The target was UPF0235 protein ANT_18430, a small bacterial protein. Its binding site ran across several β-strands rich in nonpolar side chains and took in a neighbouring helix, with charged and polar loop residues around the rim.

Target sequence: MSREKREFRLHDGKTGAAITVRVTPRASKNEIYEILDDGTVKIRLTAPPVEGKANEALIDFLSEVLDVPRTSLEIVAGETGRDKIVTVLNLDASTVQARILQHLS

The binder was a nanobody (VHH) that started from this sequence: QWQLVESGGGLVQAGGSLRLSCTASGFIFSETPMGWYRQTAGNEREWVAFIDTGGRARYADSVKGRFTISRDNAKNTVYLQMNSLKPEDTAVYYCATILRMGLFKEMYWGQGTPVTVSS

Computed backbone of the complex, before any changes:
Amino acid sequence: MSREKREFRLHDGKTGAAITVRVTPRASKNEIYEILDDGTVKIRLTAPPVEGKANEALIDFLSEVLDVPRTSLEIVAGETGRDKIVTVLNLDASTVQARILQHLS
Amino acid sequence: QWQLVESGGGLVQAGGSLRLSCTASGFIFSETPMGWYRQTAGNEREWVAFIDTGGRARYADSVKGRFTISRDNAKNTVYLQMNSLKPEDTAVYYCATILRMGLFKEMYWGQGTPVTVSS
């Protein structure tokens, strides 16, 4: 009859993850340089702090770091703020963590 | 144990409206961002809308101006008001949240509520 309402992730066979990022634009290179105690990932980007440019560069950079297509990534919160939430579809949180840590300068 | 329960889906004619609801339990709703996603058969799940803890909303381009996400923290409920519905909006709609599990955060989904928009 009704499905068990406790097993929300069984339907797609995959999970999603989210990362909170703090972007510093106009840097000399693209890099992940710090992970704060609350899990915020601090990222430097060469892109200027111009509407849309920094966000495009963030998605490009994370696509490379996480080895996922751009279509798996979305900035769902903080579009104009310094702290942004980026969702990562079809990649579990442990893999996201491992790849972020692998790229930490 | 946390829960997300969607409701409000159904059959509607193109141009019509539906309001989806998602009731949450097992976590501090007011401190947690909420979102809606949708999936059609044979395709990957796609983002529709997201609302942060301060009530600021973002939308996918395909739904801007037609859909509105809102939250009622007193009722632990997030809503998706869908207006001017098109046949391409036909999908299963999933409520989603992001909860911290260790250093990073995981996305969690409800069971989904099907929406069919007939031409």
């Amino acid at each position: 009859m009704s499905r068990e309402k406790r097993e929300f992730r069984l339907h797609d066979g995959k999970t999603g993850a989210a990362i909170t990022v703090r972007v510093t634009p106009r840097a000399s290179k693209n890099e992940i340089y710090e992970i704060l105690d609350d899990g915020t990932v601090k990222i430097r980007l060469t892109a200027p702090p111009v509407e849309g440019k920094a966000n495009e560069a963030l998605i490009d950079f994370l696509s490379e770091v996480l080895d996922v297509p751009r279509t798996s990534l979305e900035i769902v919160a903080g579009e104009t703020g310094r702290d942004k939430i980026v969702t990562v579809l079809n990649l579990d949180a442990s893999t996201v963590q491992a790849r972020i840590l692998q790229h930490l300068s | 144990q946390w829960q997300l329960v969607e409701s409000g889906g159904g059959l509607v004619q193109a141009g019509g409206s539906l309001r989806l609801s998602c009731t949450a339990s097992g976590f501090i709703f007011s401190e947690t961002p909420m979102g809606w996603y949708r999936q059609t058969a044979g395709n990957e799940r796609e983002w529709v809308a997201f609302i942060d803890t301060g009530g600021r909303a973002r939308y996918a381009d395909s739904v801007k101006g037609r859909f509105t996400i809102s939250r009622d923290n007193a009722k632990n409920t997030v809503y998706l008001q869908m207006n001017s519905l098109k046949p391409e909006d036909t999908a299963v709609y999933y409520c989603a949240t992001i909860l911290r599990m260790g250093l990073f955060k995981e996305m969690y989904w409800g069971q989904g509520t099907p929406v069919t928009v007939s031409s």

All structures and binding effects described here came from computation, and none from experiment. Residues are numbered sequentially along each chain, with no antibody scheme applied. Each round made one swap in the incumbent, the best design up to that point, and compared the variant with it.

Round 1 tried L103F in CDR3, where the leucine lay against target residues I35 and G39. Predicted binding was essentially unchanged, and the starting design remained the incumbent. The phenylalanine still met target I35 but traded G39 for Q97, while binder W109 picked up a contact with target T15. The position seemed to have room for a larger nonpolar group without rewarding it.

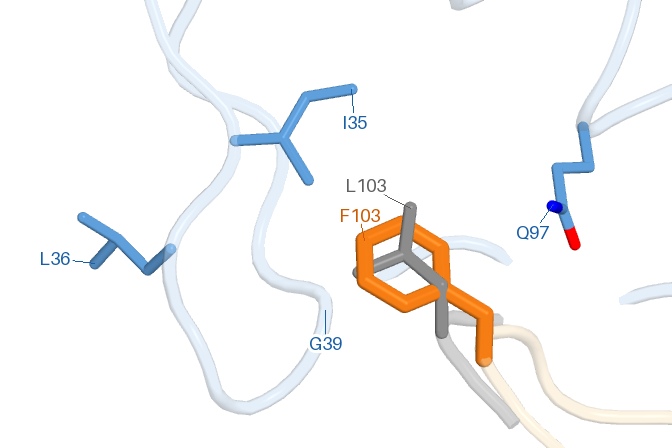
L103F beside target I35, G39 and Q97, with the old side chain in gray, the new one in orange and target residues in blue. Throughout, dashed lines are the polar contacts of just the one model drawn; only those that persist from model to model count as bonds in the text.

Round 2 made the swap L103I, replacing the same leucine next to target I35 and G39 with its β-branched isomer. The variant performed about as well as the incumbent in silico and was not kept. Isoleucine only grazed target D37 and G39, which suggested that close packing on this patch contributed little.

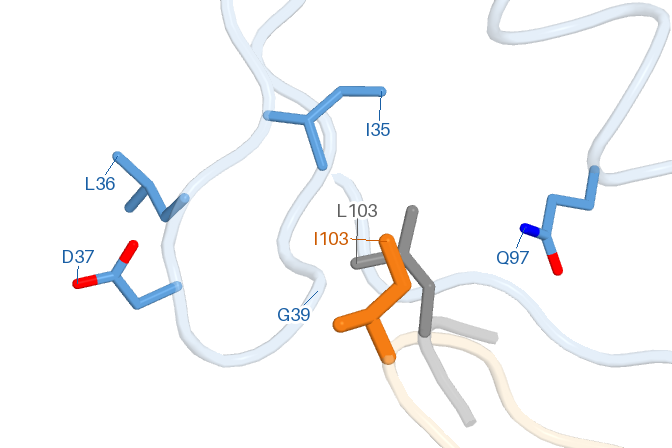
L103I with target I35, D37, G39 and Q97.

Round 3 turned to CDR2 with R58F. The arginine had formed a salt bridge with target E79, donated a hydrogen bond to the backbone of target I75, and rested on target V76 and E79. The swap was predicted to destabilize the complex severely, so R58 stayed. The variant could not be placed on the target with confidence. A phenyl ring offers neither a charge nor a hydrogen-bond donor, and the loss of those polar links was the likely cause.

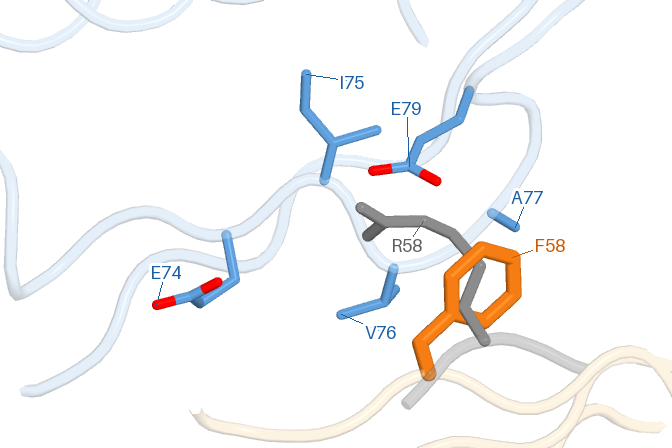
R58F with target I75, V76 and E79.

In round 4 the swap was K105V. This CDR3 lysine paired backbone to backbone with target A18, lay against that residue, and made a hydrogen bond to target T20. Predicted binding was greatly reduced, and the lysine was retained. No reliable binding geometry emerged. Valine can make the same backbone bond in principle, so the cost may have come from losing the long polar side chain or from crowding the paired strands with a branched one.

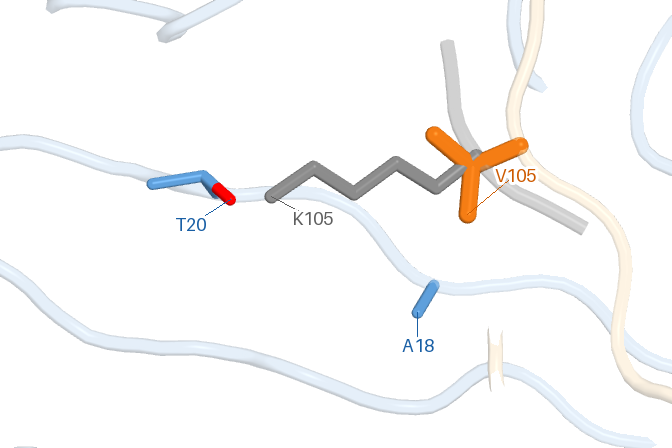
K105V with target A18 and T20.

Round 5 tested R58Y, again replacing the arginine that reached target I75, V76 and E79. The variant underperformed in silico and was set aside. Its position on the target was too uncertain for contacts to be read. The penalty was milder than with phenylalanine, perhaps because a hydroxyl can still form hydrogen bonds, but neither ring could supply a positive partner for target E79.

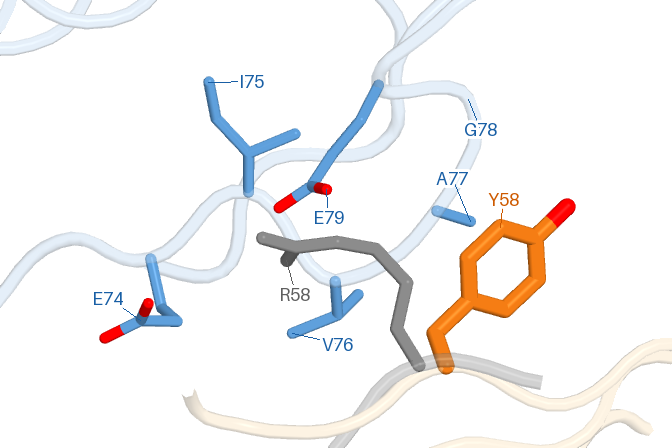
R58Y with the target stretch from E74 to E79.

Round 6 introduced M107R in CDR3. The methionine had a main-chain hydrogen bond to the backbone of target G16 and nestled among target G16, A17, T87 and L89. A large drop in predicted binding followed, leaving the incumbent in place. There was no trustworthy model of the new complex. Arginine probably fitted poorly because it brought extra length and a charge to a mostly nonpolar patch.

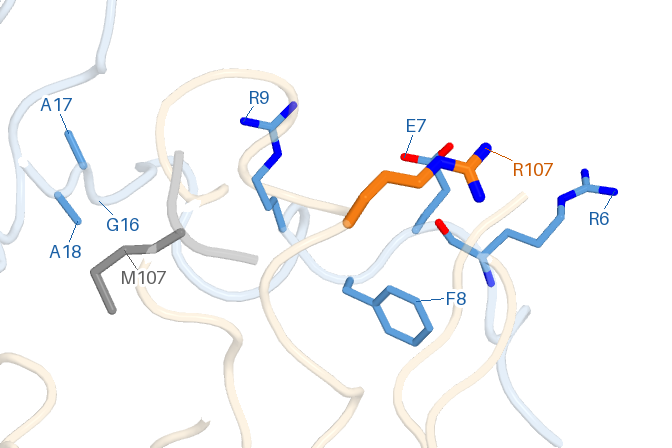
M107R, with the variant laid onto the earlier design's pose, shown with target F8, R9, G16, A17 and A18.

Round 7 examined E106Q, at a CDR3 glutamate that formed a salt bridge with target R9 and touched target A93. The swap was predicted to stabilize the complex, and the variant became the incumbent. Glutamine gave up the salt bridge but made hydrogen bonds to the backbone of target G16 and A93, and sat against target L10 and A93. Binder W109 also gained contact with target T15. Unlike a carboxylate, an amide can donate hydrogen bonds to backbone carbonyls, and these were plausibly worth more here than the ion pair.

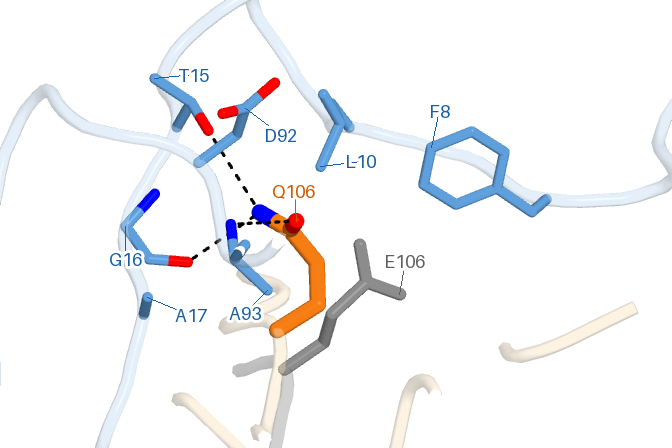
E106Q with target L10, T15, G16 and A93.

With Q106 carried forward, round 8 tried M107F at the methionine contacting target G16, A17, T87 and L89. This variant underperformed the incumbent by a wide margin in silico and was dropped. It yielded no dependable bound structure. Since phenylalanine is also nonpolar, the result implied that hydrophobicity alone was not enough, and that the patch needed something like methionine's slim, flexible shape.

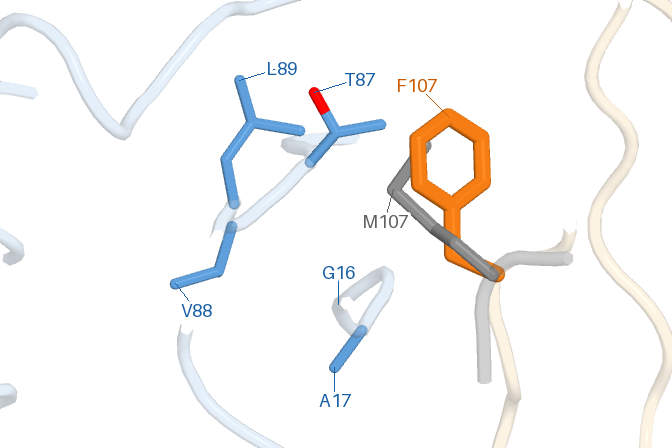
M107F with target G16, A17, T87 and L89.

Round 9 made the CDR3 swap Y108N, at a tyrosine that leaned on target F8 in the incumbent. Predicted binding was reduced, so the tyrosine stayed. Asparagine held no consistent contact with the target, and binder W109 lost its contact with target T15. The short polar side chain was probably unable to reach the target loop that the aromatic ring had covered.

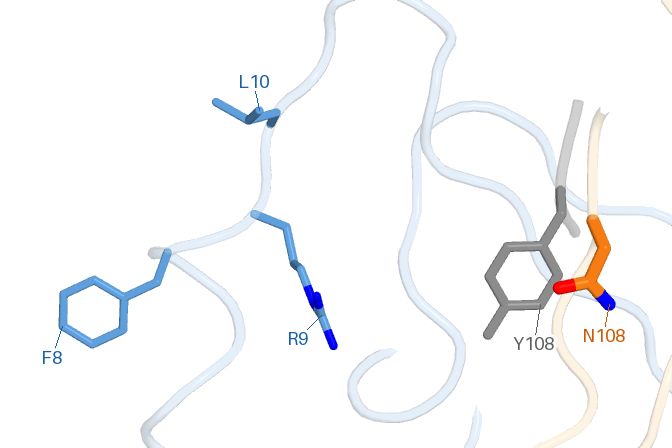
Y108N with target F8, R9 and L10.

The swap in round 10 was F104R. This CDR3 phenylalanine sat between the target's strand residues I19 and V41 and its helix residues Q97 and I100. The change was predicted to destabilize the complex strongly and was not adopted. How the variant would bind remained unresolved. Most likely a charged group could not stand in for a ring in this largely hydrophobic pocket, where it would have to shed water with little in return.

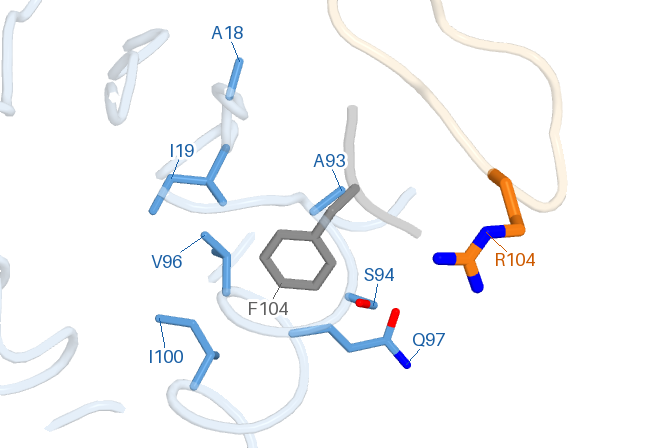
F104R, with the variant superimposed on the earlier design's pose, shown with target I19, V96, Q97 and I100.

Round 11 tested F50I in CDR2, where the ring covered target V76 and A77. Predicted binding fell sharply, and F50 was kept. The modelling gave no convincing arrangement of the two proteins. Isoleucine preserved the nonpolar character, so the reach and flat face of the ring may have been what this target strand required.

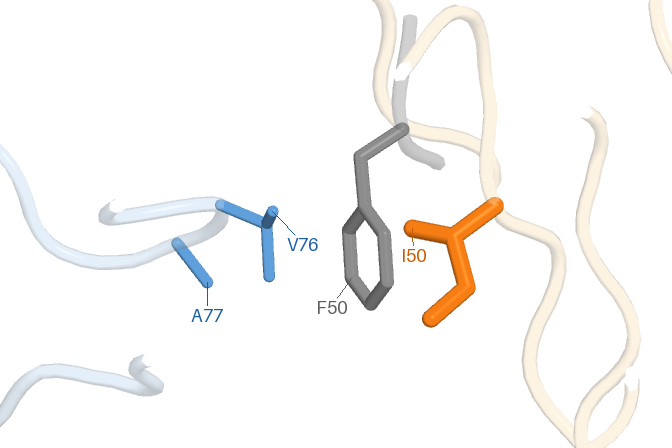
F50I with target V76 and A77.

Round 12 tried M107W, once more at the methionine lying on target G16, A17, T87 and L89. In silico the variant underperformed badly, and the incumbent stood. Its placement on the target was again uncertain. Together with arginine and phenylalanine, tryptophan pointed to a snug site with little tolerance for side chains bulkier than methionine.

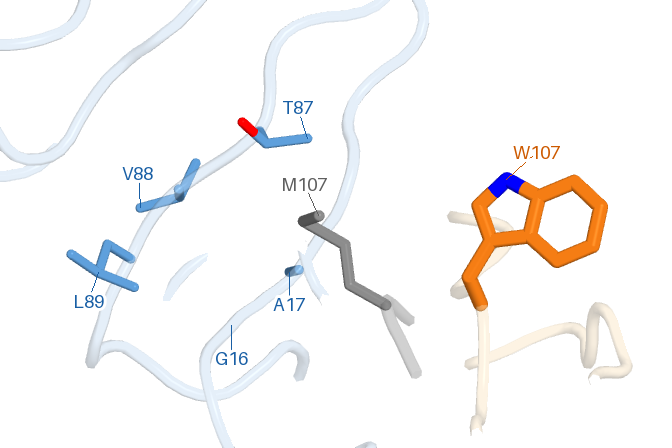
M107W with target G16, A17, T87 and L89.

In round 13, Y108W replaced the tyrosine that rested on target F8. The swap made no appreciable difference to predicted binding and was not carried forward. Tryptophan lay against target R9 instead, while binder Q106 came into contact with target F8. Set beside the asparagine result, this suggested that a large aromatic group was useful here but that its exact form mattered less.

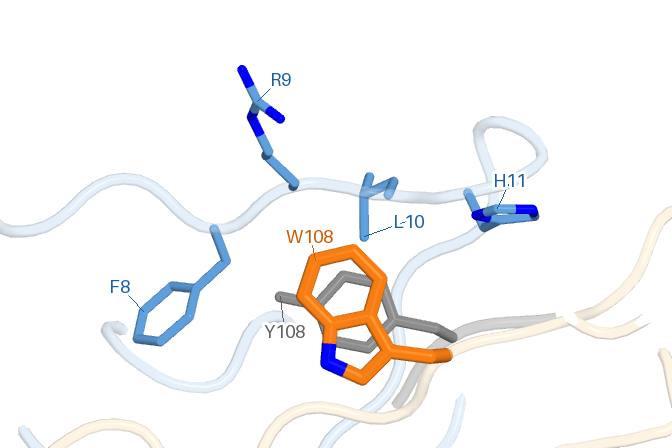
Y108W with target F8, R9, L10 and H11.

Round 14 applied M101A to a CDR3 methionine that had no persistent contact with the target. The variant outperformed the incumbent in silico and took its place. Alanine just brushed target A93, and binder L103 gained a contact with target Q97. So light a touch hardly explained the result, though removing a long, unengaged side chain may have let the loop settle against the target helix.

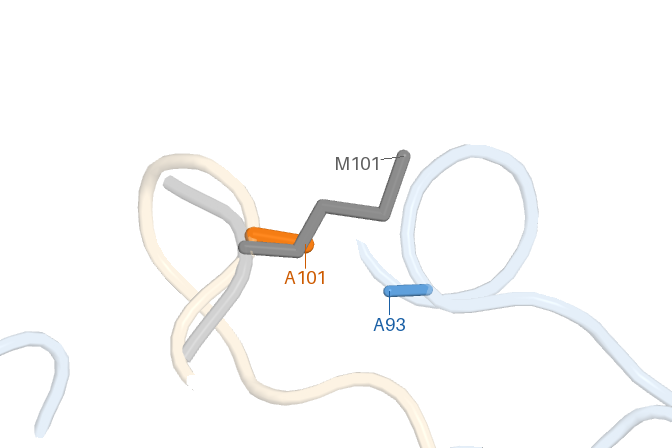
M101A with target A93.

Round 15 added I98L to the M101A/E106Q design, at a CDR3 isoleucine in contact with target A18. Predicted binding was greatly improved, making this variant the new incumbent. Leucine still touched target A18, and the differences appeared elsewhere. Binder L103 left target I35 and G39 and met L101 on the target helix, while binder K105 stopped packing against target A18. The contacts at position 98 did not themselves account for the gain. One possibility was that moving the side-chain branch away from the backbone let CDR3 sit in a more favorable position.

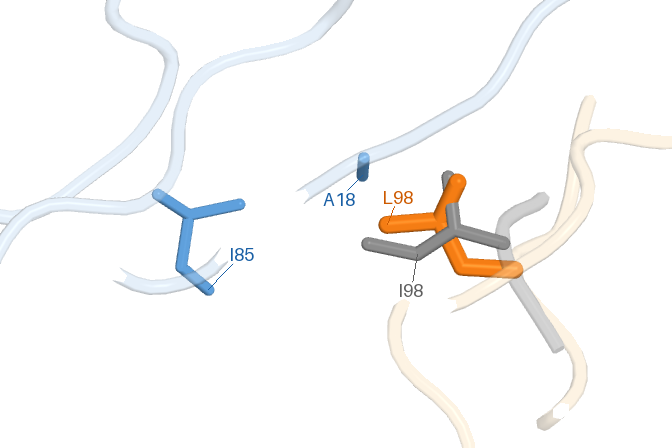
I98L with target A18 and I85.

Round 16 tested A101S, at the binder alanine that now lightly touched target A93 and Q97. Predicted binding stayed about level, and alanine was retained. Serine skimmed the same target residues, so its hydroxyl apparently added nothing useful and either small side chain could be accommodated.

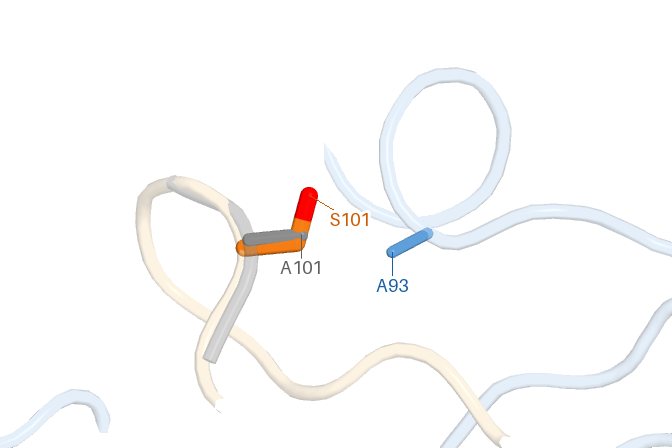
A101S with target A93.

The best design overall was I98L/M101A/E106Q, which far outperformed the starting design in silico and had a confidently predicted interface.

Final sequence: QWQLVESGGGLVQAGGSLRLSCTASGFIFSETPMGWYRQTAGNEREWVAFIDTGGRARYADSVKGRFTISRDNAKNTVYLQMNSLKPEDTAVYYCATLLRAGLFKQMYWGQGTPVTVSS

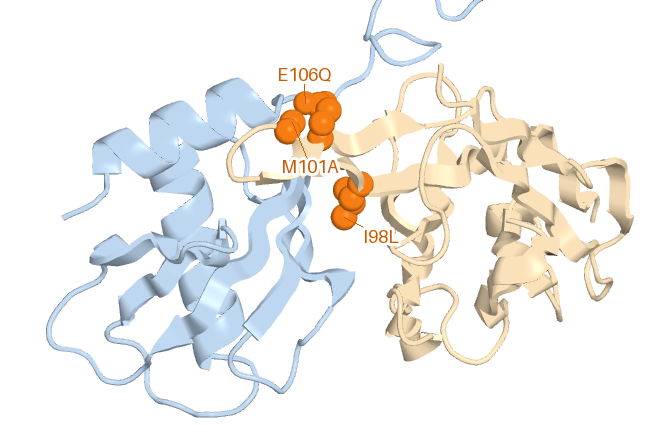
The whole final complex, with the target in pale blue, the binder in pale orange and the side chains of I98L/M101A/E106Q as orange spheres.

Taken together, the predictions favored a binder whose CDR3 paired with a target strand and anchored nonpolar side chains beside it. In the final model, binder K105 and M107 made backbone hydrogen bonds to target A18 and G16, respectively. Binder F104 occupied the pocket formed by target I19, V41, V96, Q97 and I100, and the slender side chain of binder M107 lay on target T87 and L89. At binder position 106 a neutral amide, able to bond to the backbone of target G16 and A93, was preferred to an acid. The rest of the loop did best with leucine at 98, a small residue at 101 and an aromatic ring at 108. Position 103 accepted each nonpolar residue tried, although those swaps came before it shifted toward the helix.

Outside CDR3, the predictions favored phenylalanine at binder position 50, over target V76 and A77, and arginine at 58, reaching target E79 and the backbone of target I75. Binder framework residues E44, R45, W47 and W109 also met the target, but they were never varied, so their importance was untested. The swaps to avoid, judged by predicted binding, were arginine at 104, arginine or a bulky ring at 107, an aromatic in place of R58, valine at 105, isoleucine at 50 and asparagine at 108.